# Fitting a minibinder to an excisionase-family DNA-binding protein

This site sets flexible, positively charged arginines beside exposed hydrophobic side chains, so a binder has to cover a greasy surface while paying to strip water from the charges around it. The target is an excisionase-family DNA-binding domain protein from Nakamurella, possibly just one domain of it, and the binder is a 79-residue helical miniprotein. All structures here, and the binding outcomes drawn from them, are computed rather than measured.

Target sequence: MEAIEAPATTITAKEDTSPKLLLRIEEAAEQLGIGRSLMYRLVLSGAIESVRLGRLRRIPAECLGEHVRRLRDEARSTQVK

Starting binder: SREKILKRIKELIKTMSEEVASLFFYLINEYISGKISSKKFLDNLKIILEFFREDMEDKKNYSDKDKKIYKLAEEYVQQ

Folding the sequences together gives this model.
Amino acid sequence: MEAIEAPATTITAKEDTSPKLLLRIEEAAEQLGIGRSLMYRLVLSGAIESVRLGRLRRIPAECLGEHVRRLRDEARSTQVK
Amino acid sequence: SREKILKRIKELIKTMSEEVASLFFYLINEYISGKISSKKFLDNLKIILEFFREDMEDKKNYSDKDKKIYKLAEEYVQQ
């Protein structure tokens, strides 16, 4: 019974749907659709969290979603009457 | 001293129009204007250095001025 275990197929599936969890600054900027300069300002202001990974610094992808949710909340609160 | 290092960074960024220079210009102005504390300024420099180190190792297109600003910022943090 050998037909089911195809590690190469598993690797291919991971490549199709595996978003990075910890992003470089330019990757995070691209996901938000903004320039690198603005991305740096968001990180330095504390609006978006960054973390250390050994000698590297990365931006958790989850923090990008949280920022977008905050922007949506601000937009909705100005429409509440 | 940190004030001398800051002065040298400010002079260097006046000769640049690159993305790195604009980032340091922004951060220094926030600090000088009093919008951020010296602790926050120092913390932000450390964050920039951590991102910048990786970029320099991965990208060989960094100018001599970019490398000099990086070294000055490191000196500032180490004071």

Each candidate makes its swaps in the binder, working from the best design so far. At the start, the binder's second and third helices face the target, with binder Phe51 against a patch that includes target Ile25, Tyr40 and Ile59.

## 1. Leu23Gly, Asp55Glu

After Leu23Gly and Asp55Glu, the binder is predicted to hold the target about as tightly as the starting design does. Glycine gives up leucine's packing against target Tyr40, but new contacts may compensate, including binder Tyr26 against target Leu44. Binder Glu55, like the aspartate, pairs with target Arg36 close to the negative target Glu26. Neither swap is kept.

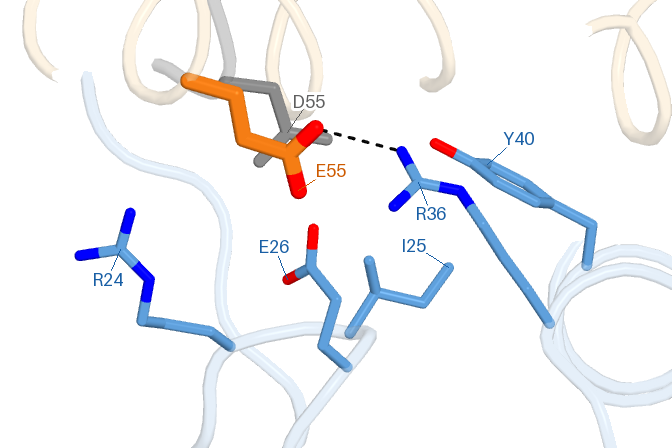
Asp55Glu near target Glu26 and Arg36, with the old side chain gray, the new one orange and target residues blue. Here and below, any dashes link polar atoms that lie close in one sampled model; some don't hold up in repeat predictions, and the text doesn't count them.

## 2. Glu50Thr, Glu54Arg, Lys59Tyr

The predicted consequence of Glu50Thr, Glu54Arg and Lys59Tyr is greatly weakened binding. Originally, binder Glu50 forms salt bridges with target Arg52 and Arg57, and binder Glu54 with target Arg58. The candidate cannot be placed reliably, so I can only infer that losing these acids outweighs removing the binder's loop lysine from beside target Arg36.

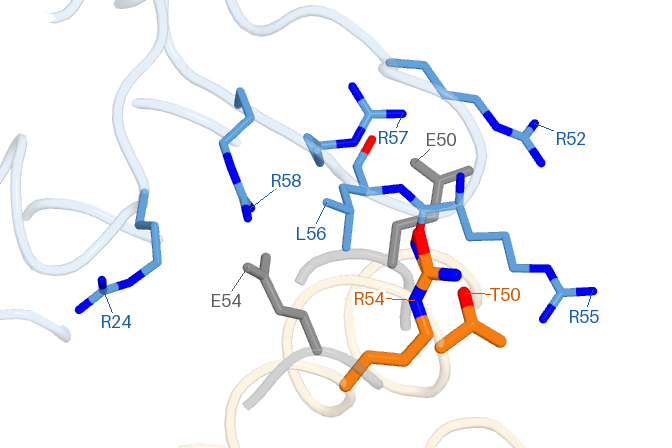
Glu54Arg and Glu50Thr with target Arg24, Arg52, Arg57 and Arg58.

## 3. Leu23Gln, Glu54Arg

The Leu23Gln, Glu54Arg candidate is modelled as a far worse binder than the starting design. Its placement is uncertain, but putting a positive charge where an acid paired with target Arg58 is a plausible cause. Polar glutamine may also suit target Tyr40 less well than leucine.

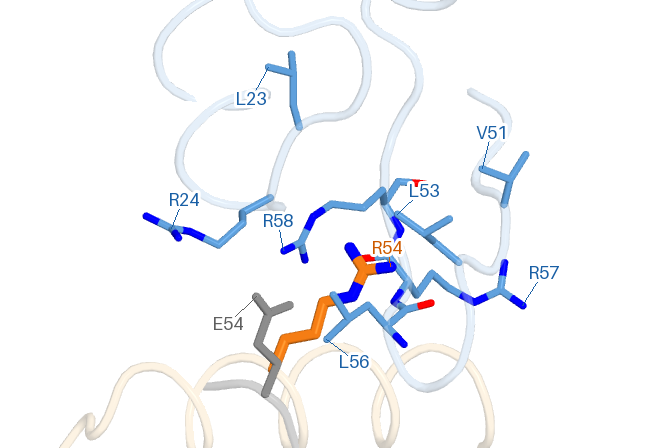
Glu54Arg, laid onto the earlier design's pose, near target Arg24, Leu56 and Arg58.

## 4. Met16Phe, Leu23Gly, Asn44Gly

Against the starting design, Met16Phe, Leu23Gly and Asn44Gly are predicted to leave binding essentially unchanged. Binder loop position 16 makes no lasting contact either way. The glycines sacrifice packing on target Tyr40 and a hydrogen bond to the target Leu44 backbone, perhaps offset as binder Tyr26 and Leu27 settle against that leucine. The swaps are dropped.

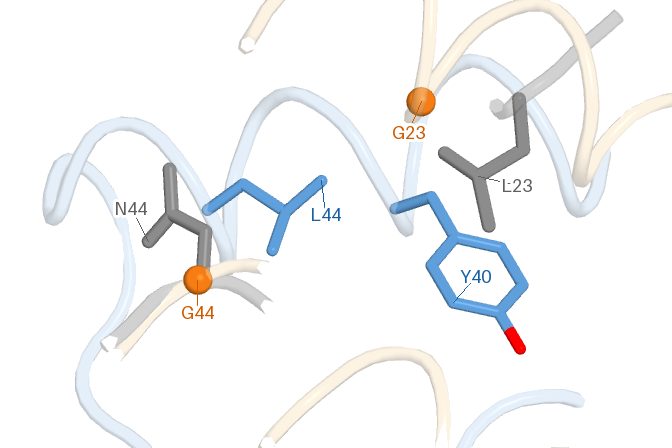
Leu23Gly and Asn44Gly beside target Tyr40 and Leu44.

## 5. Glu19Asp, Lys40Val, Arg53Asp

Together, Glu19Asp, Lys40Val and Arg53Asp are likely a large setback. Binder Asp19 still pairs with target Arg36, Val40 loses only a glancing contact, and Asp53 removes a positive charge near target Arg55, all of which looks harmless. The cost may be indirect, since binder Asp55 loses its salt bridge to target Arg36.

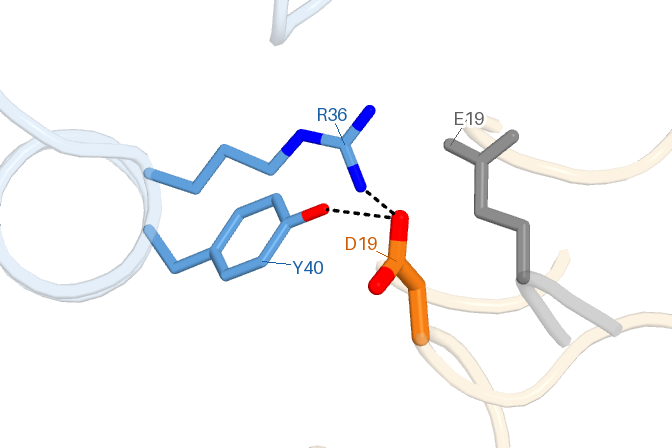
Glu19Asp near target Arg36 and Tyr40, with the old binder laid onto the new pose.

## 6. Glu19Lys, Ile48Val, Glu50Asp

In the prediction, Glu19Lys, Ile48Val and Glu50Asp render the binder about as sticky as before. Binder Asp50 still bridges target Arg52 and Arg57, and binder Val48 still rests on target Leu44, suggesting that both positions tolerate shortening. Binder Lys19 loses the bridge to target Arg36 with no evident net cost. The starting design stays.

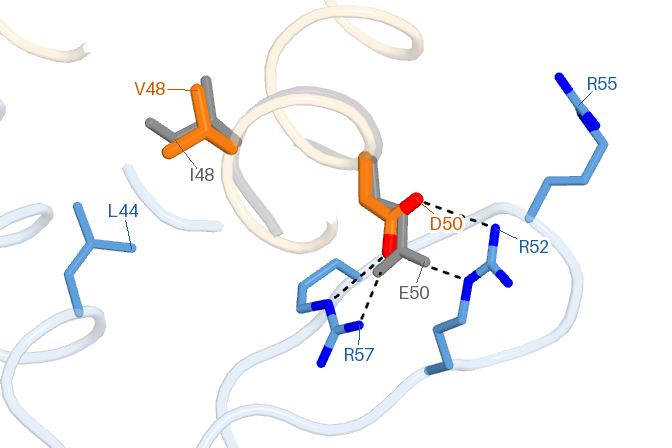
Glu50Asp and Ile48Val with target Leu44, Arg52 and Arg57.

## 7. Glu19Gln, Glu50Ile, Glu57Pro

After Glu19Gln, Glu50Ile and Glu57Pro, the binder is expected to hold on far more loosely. No dependable complex emerges. The swaps remove the acids paired with target Arg36, Arg52, Arg57 and Arg55, and proline may also distort the binder's third helix.

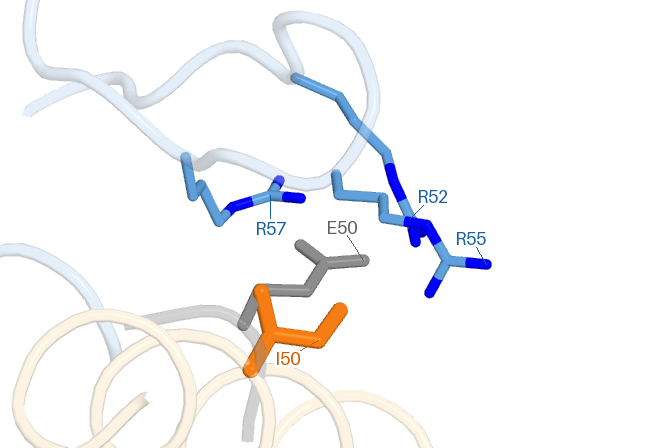
Glu50Ile among target Arg52, Arg55 and Arg57.

## 8. Leu23Gly, Phe52Met, Asp55Glu

The computed consequence of Leu23Gly, Phe52Met and Asp55Glu is strengthened binding. Only Phe52Met separates this from candidate 1, so it earns the credit in this background. Binder Phe52 has no stable target contact, whereas flexible methionine grazes target Tyr40, although so light a touch hardly explains the gain. All three swaps carry forward.

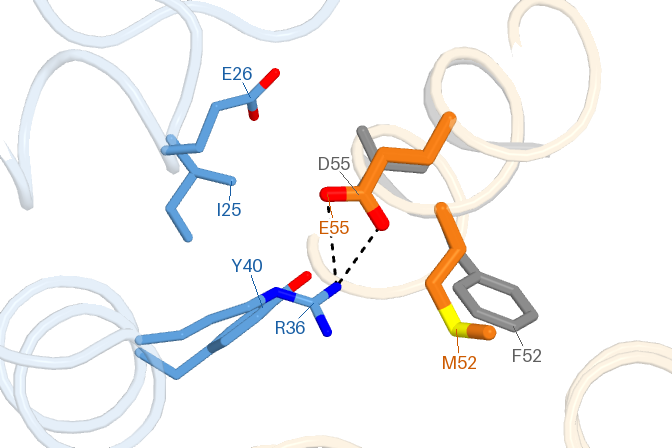
Asp55Glu and Phe52Met near target Ile25, Glu26, Arg36 and Tyr40.

## 9. Tyr26Asp, Ile48Leu, Glu54Gln

The Tyr26Asp, Ile48Leu, Glu54Gln candidate is predicted to be a far worse binder than candidate 8. Binder Asp26 gains a salt bridge to target Arg41 but loses the ring's packing on target Leu44, while binder Leu48 keeps isoleucine's contacts. Binder Gln54 trades salt bridges with target Arg24 and Arg58 for a hydrogen bond to the target Arg57 backbone. Apparently the new polar contacts do not repay the losses.

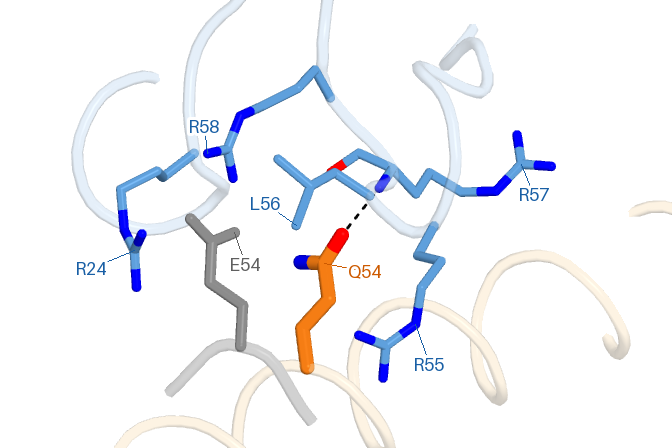
Glu54Gln with target Arg24, Leu56, Arg57 and Arg58.

## 10. Glu19Gln, Gly23Val

Against candidate 8, Glu19Gln and Gly23Val are predicted to make a better binder. Valine restores hydrophobic packing on target Tyr40, while binder Gln19 loses a hydrogen bond to the target Arg36 backbone and only brushes the surface. Valine looks the likelier contributor, though it is not tested alone. Both swaps are kept.

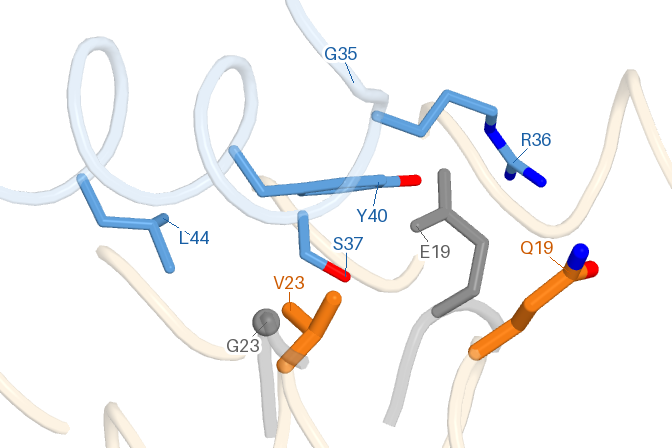
Glu19Gln and Gly23Val near target Arg36, Ser37 and Tyr40.

## 11. Gln19Met, Ser22Gln, Ile47Thr

The combination of Gln19Met, Ser22Gln and Ile47Thr is likely a wash. Methionine spreads over target Arg36, Ser37 and Tyr40, and glutamine preserves serine's hydrogen bond to target Ser37, but the smaller threonine lets go of target Leu44. Gain and loss may cancel, and candidate 10 stays.

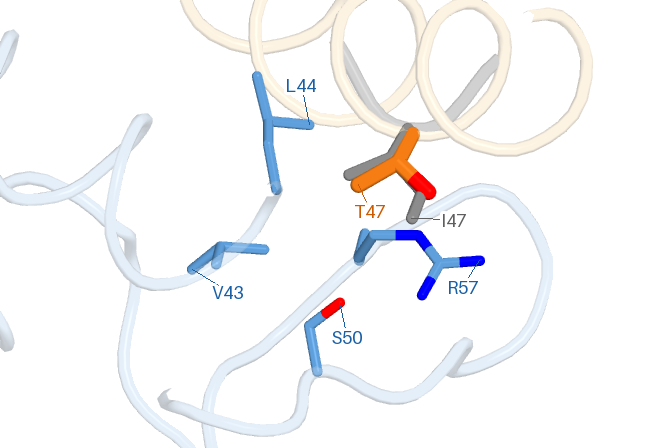
Ile47Thr near target Val43, Leu44 and Arg57.

## 12. Gln19Glu, Ser22Lys, Tyr26Trp

As modelled, Gln19Glu, Ser22Lys and Tyr26Trp render the binder stickier toward the target. Binder Glu19 now hydrogen-bonds to the side chain and backbone of target Ser37, and binder Lys22 packs against that residue in place of the old hydrogen bond. Tryptophan keeps tyrosine's contacts with target Arg41 and Leu44 while offering a broader ring. Any of these could contribute, and this becomes the best design so far.

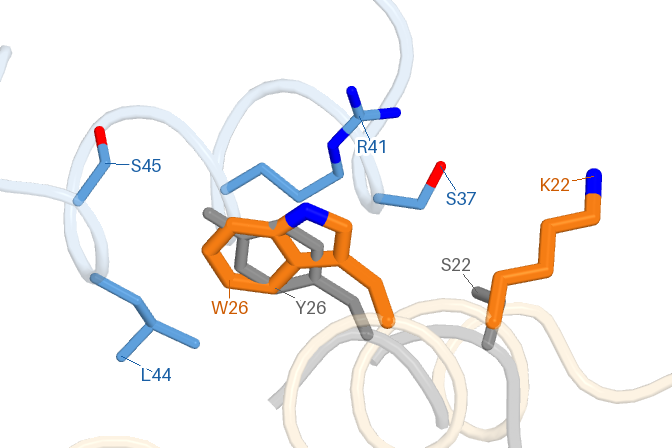
Tyr26Trp and Ser22Lys with target Ser37, Arg41 and Leu44.

## 13. Val20Asp, Arg53Tyr

After Val20Asp and Arg53Tyr, the binder is predicted to hold on far more loosely than candidate 12. Aspartate gains a salt bridge to target Arg36 where valine had no regular partner. Tyrosine still hydrogen-bonds to target Arg55, though no longer to its backbone. These contacts do not explain so large a loss.

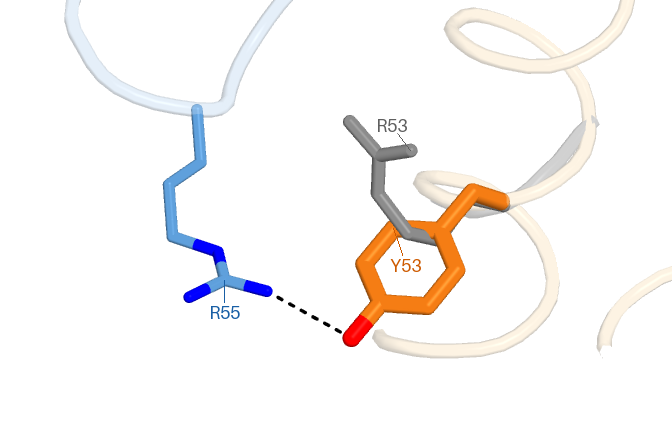
Arg53Tyr beside target Arg55.

## 14. Val20Asp, Glu54Gly, Ser63Glu

The expected consequence of Val20Asp, Glu54Gly and Ser63Glu is much weaker binding. Binder Asp20 again pairs with target Arg36, and binder loop position 63 stays off the interface. Glycine forfeits the salt bridges to target Arg24 and Arg58 and most of the packing on target Leu56, a plausible source of the damage.

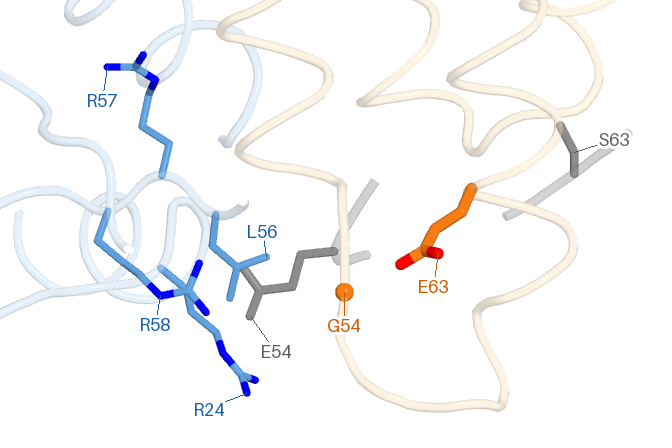
Glu54Gly and Ser63Glu, shown with target Arg24, Leu56 and Arg58.

## 15. Lys22Glu, Ile47Arg, Glu54Arg

The Lys22Glu, Ile47Arg, Glu54Arg candidate is computed to be a far worse binder than the best design so far. Binder Glu22 hydrogen-bonds to target Ser37, and both new arginines still pack. However, binder Arg47 lies near target Arg57, and binder Arg54 near target Arg24 and Arg58. Repulsion probably outweighs the new salt bridge from binder Arg54 to target Glu26.

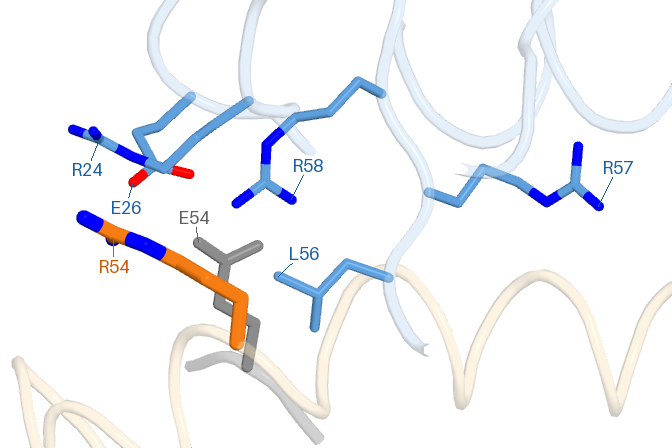
Glu54Arg among target Arg24, Glu26 and Arg58.

## 16. Phe25Ile, Glu54Asp, Glu57Pro

Against candidate 12, Phe25Ile, Glu54Asp and Glu57Pro are predicted to leave a poorer binder. Aspartate keeps the bridges to target Arg24 and Arg58 but no longer packs on the former. Binder positions 25 and 57 have no persistent target contact before or after, so the cost could lie in the acid's shorter reach or within the binder, where proline may strain the helix.

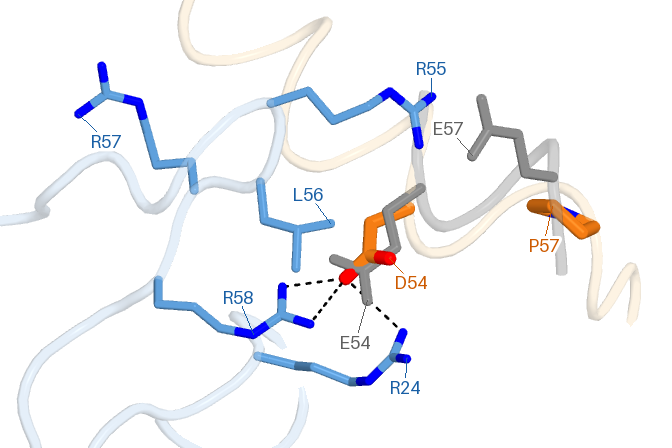
Glu54Asp and Glu57Pro with target Arg24, Arg55 and Arg58.

## 17. Leu12Ile, Val20Asp

Leu12Ile with Val20Asp is likely a setback. Neither position steadily engages the target before or after, and binder Glu54 merely loses its packing on target Arg24, so the contacts say little. Aspartate is a poor helix former and might unsettle the binder's second helix.

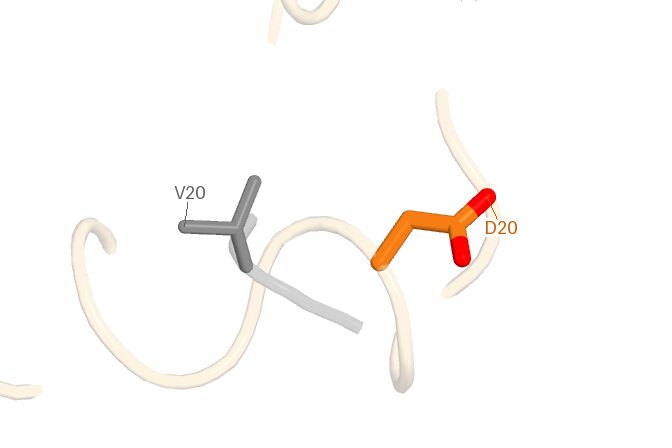
Val20Asp, with the old binder laid onto the new pose and no target residue close enough to draw.

## 18. Asn44Gly, Arg53Tyr

In the prediction, Asn44Gly and Arg53Tyr render the binder far less sticky. Hydrogen bonds to the backbones of target Leu44 and Arg55 disappear, although tyrosine lies against target Arg55 and Leu56. Asn44Gly is tolerated in candidate 4, whereas every candidate replacing binder Arg53 fares far worse, so I suspect the tyrosine, though the backgrounds differ.

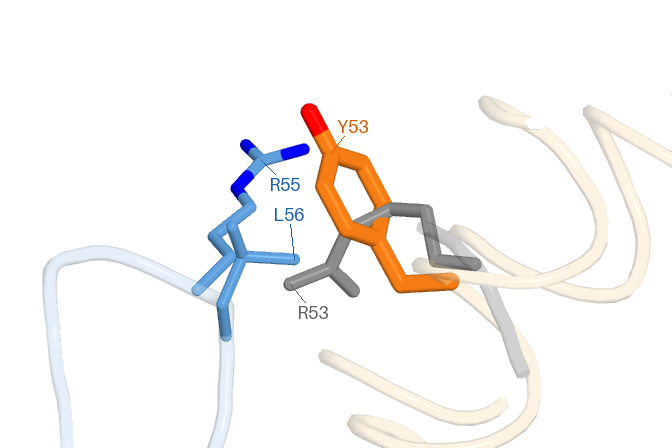
Arg53Tyr beside target Arg55 and Leu56.

## What this target wants

The best design overall is candidate 12, predicted to bind far better than the start and modelled with a confident interface. Its net swaps are Ser22Lys, Leu23Val, Tyr26Trp, Phe52Met and Asp55Glu.

Final binder: SREKILKRIKELIKTMSEEVAKVFFWLINEYISGKISSKKFLDNLKIILEFMREEMEDKKNYSDKDKKIYKLAEEYVQQ

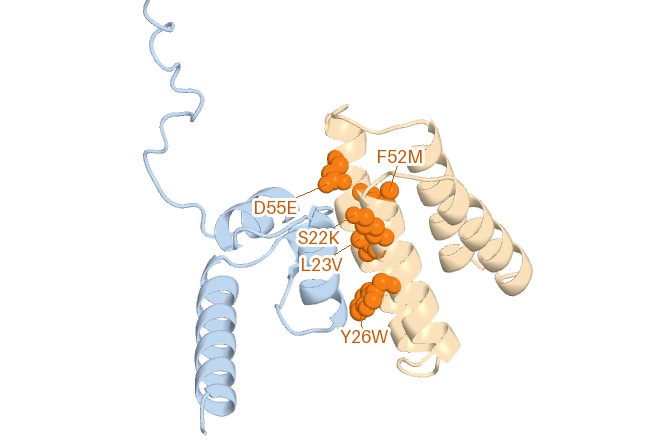
The final complex, with the target pale blue, the binder pale orange and side chains that differ from the start as orange spheres.

The predictions favor a hydrophobic centre bordered by well-placed acids. On the binder's third helix, Ile47, Ile48 and Phe51 cover target Ile25, Tyr40, Leu44 and Ile59, although Phe51 itself is never varied, and methionine is preferred to phenylalanine at 52. Binder position 50 appears to want glutamate or aspartate for target Arg52 and Arg57, and position 54 glutamate for target Arg24 and Arg58. Binder Glu55 and Asp58 extend the pairing to target Arg36 and Arg24.

On the binder's second helix, the favored combination is a hydrogen-bonding Glu19 and a packing Lys22 at target Ser37, a compact hydrophobe at 23 against target Tyr40, and a large aromatic at 26 over target Arg41 and Leu44.

The predictions disfavor losing the negative charge at binder positions 50 or 54, putting aspartate at 20 or proline at 57, and replacing binder Arg53, whose role may be its hydrogen bond to the target Arg55 backbone. These warnings are inferred from swaps made in groups. Even on this arginine-rich surface, an extra salt bridge does not ensure better predicted binding.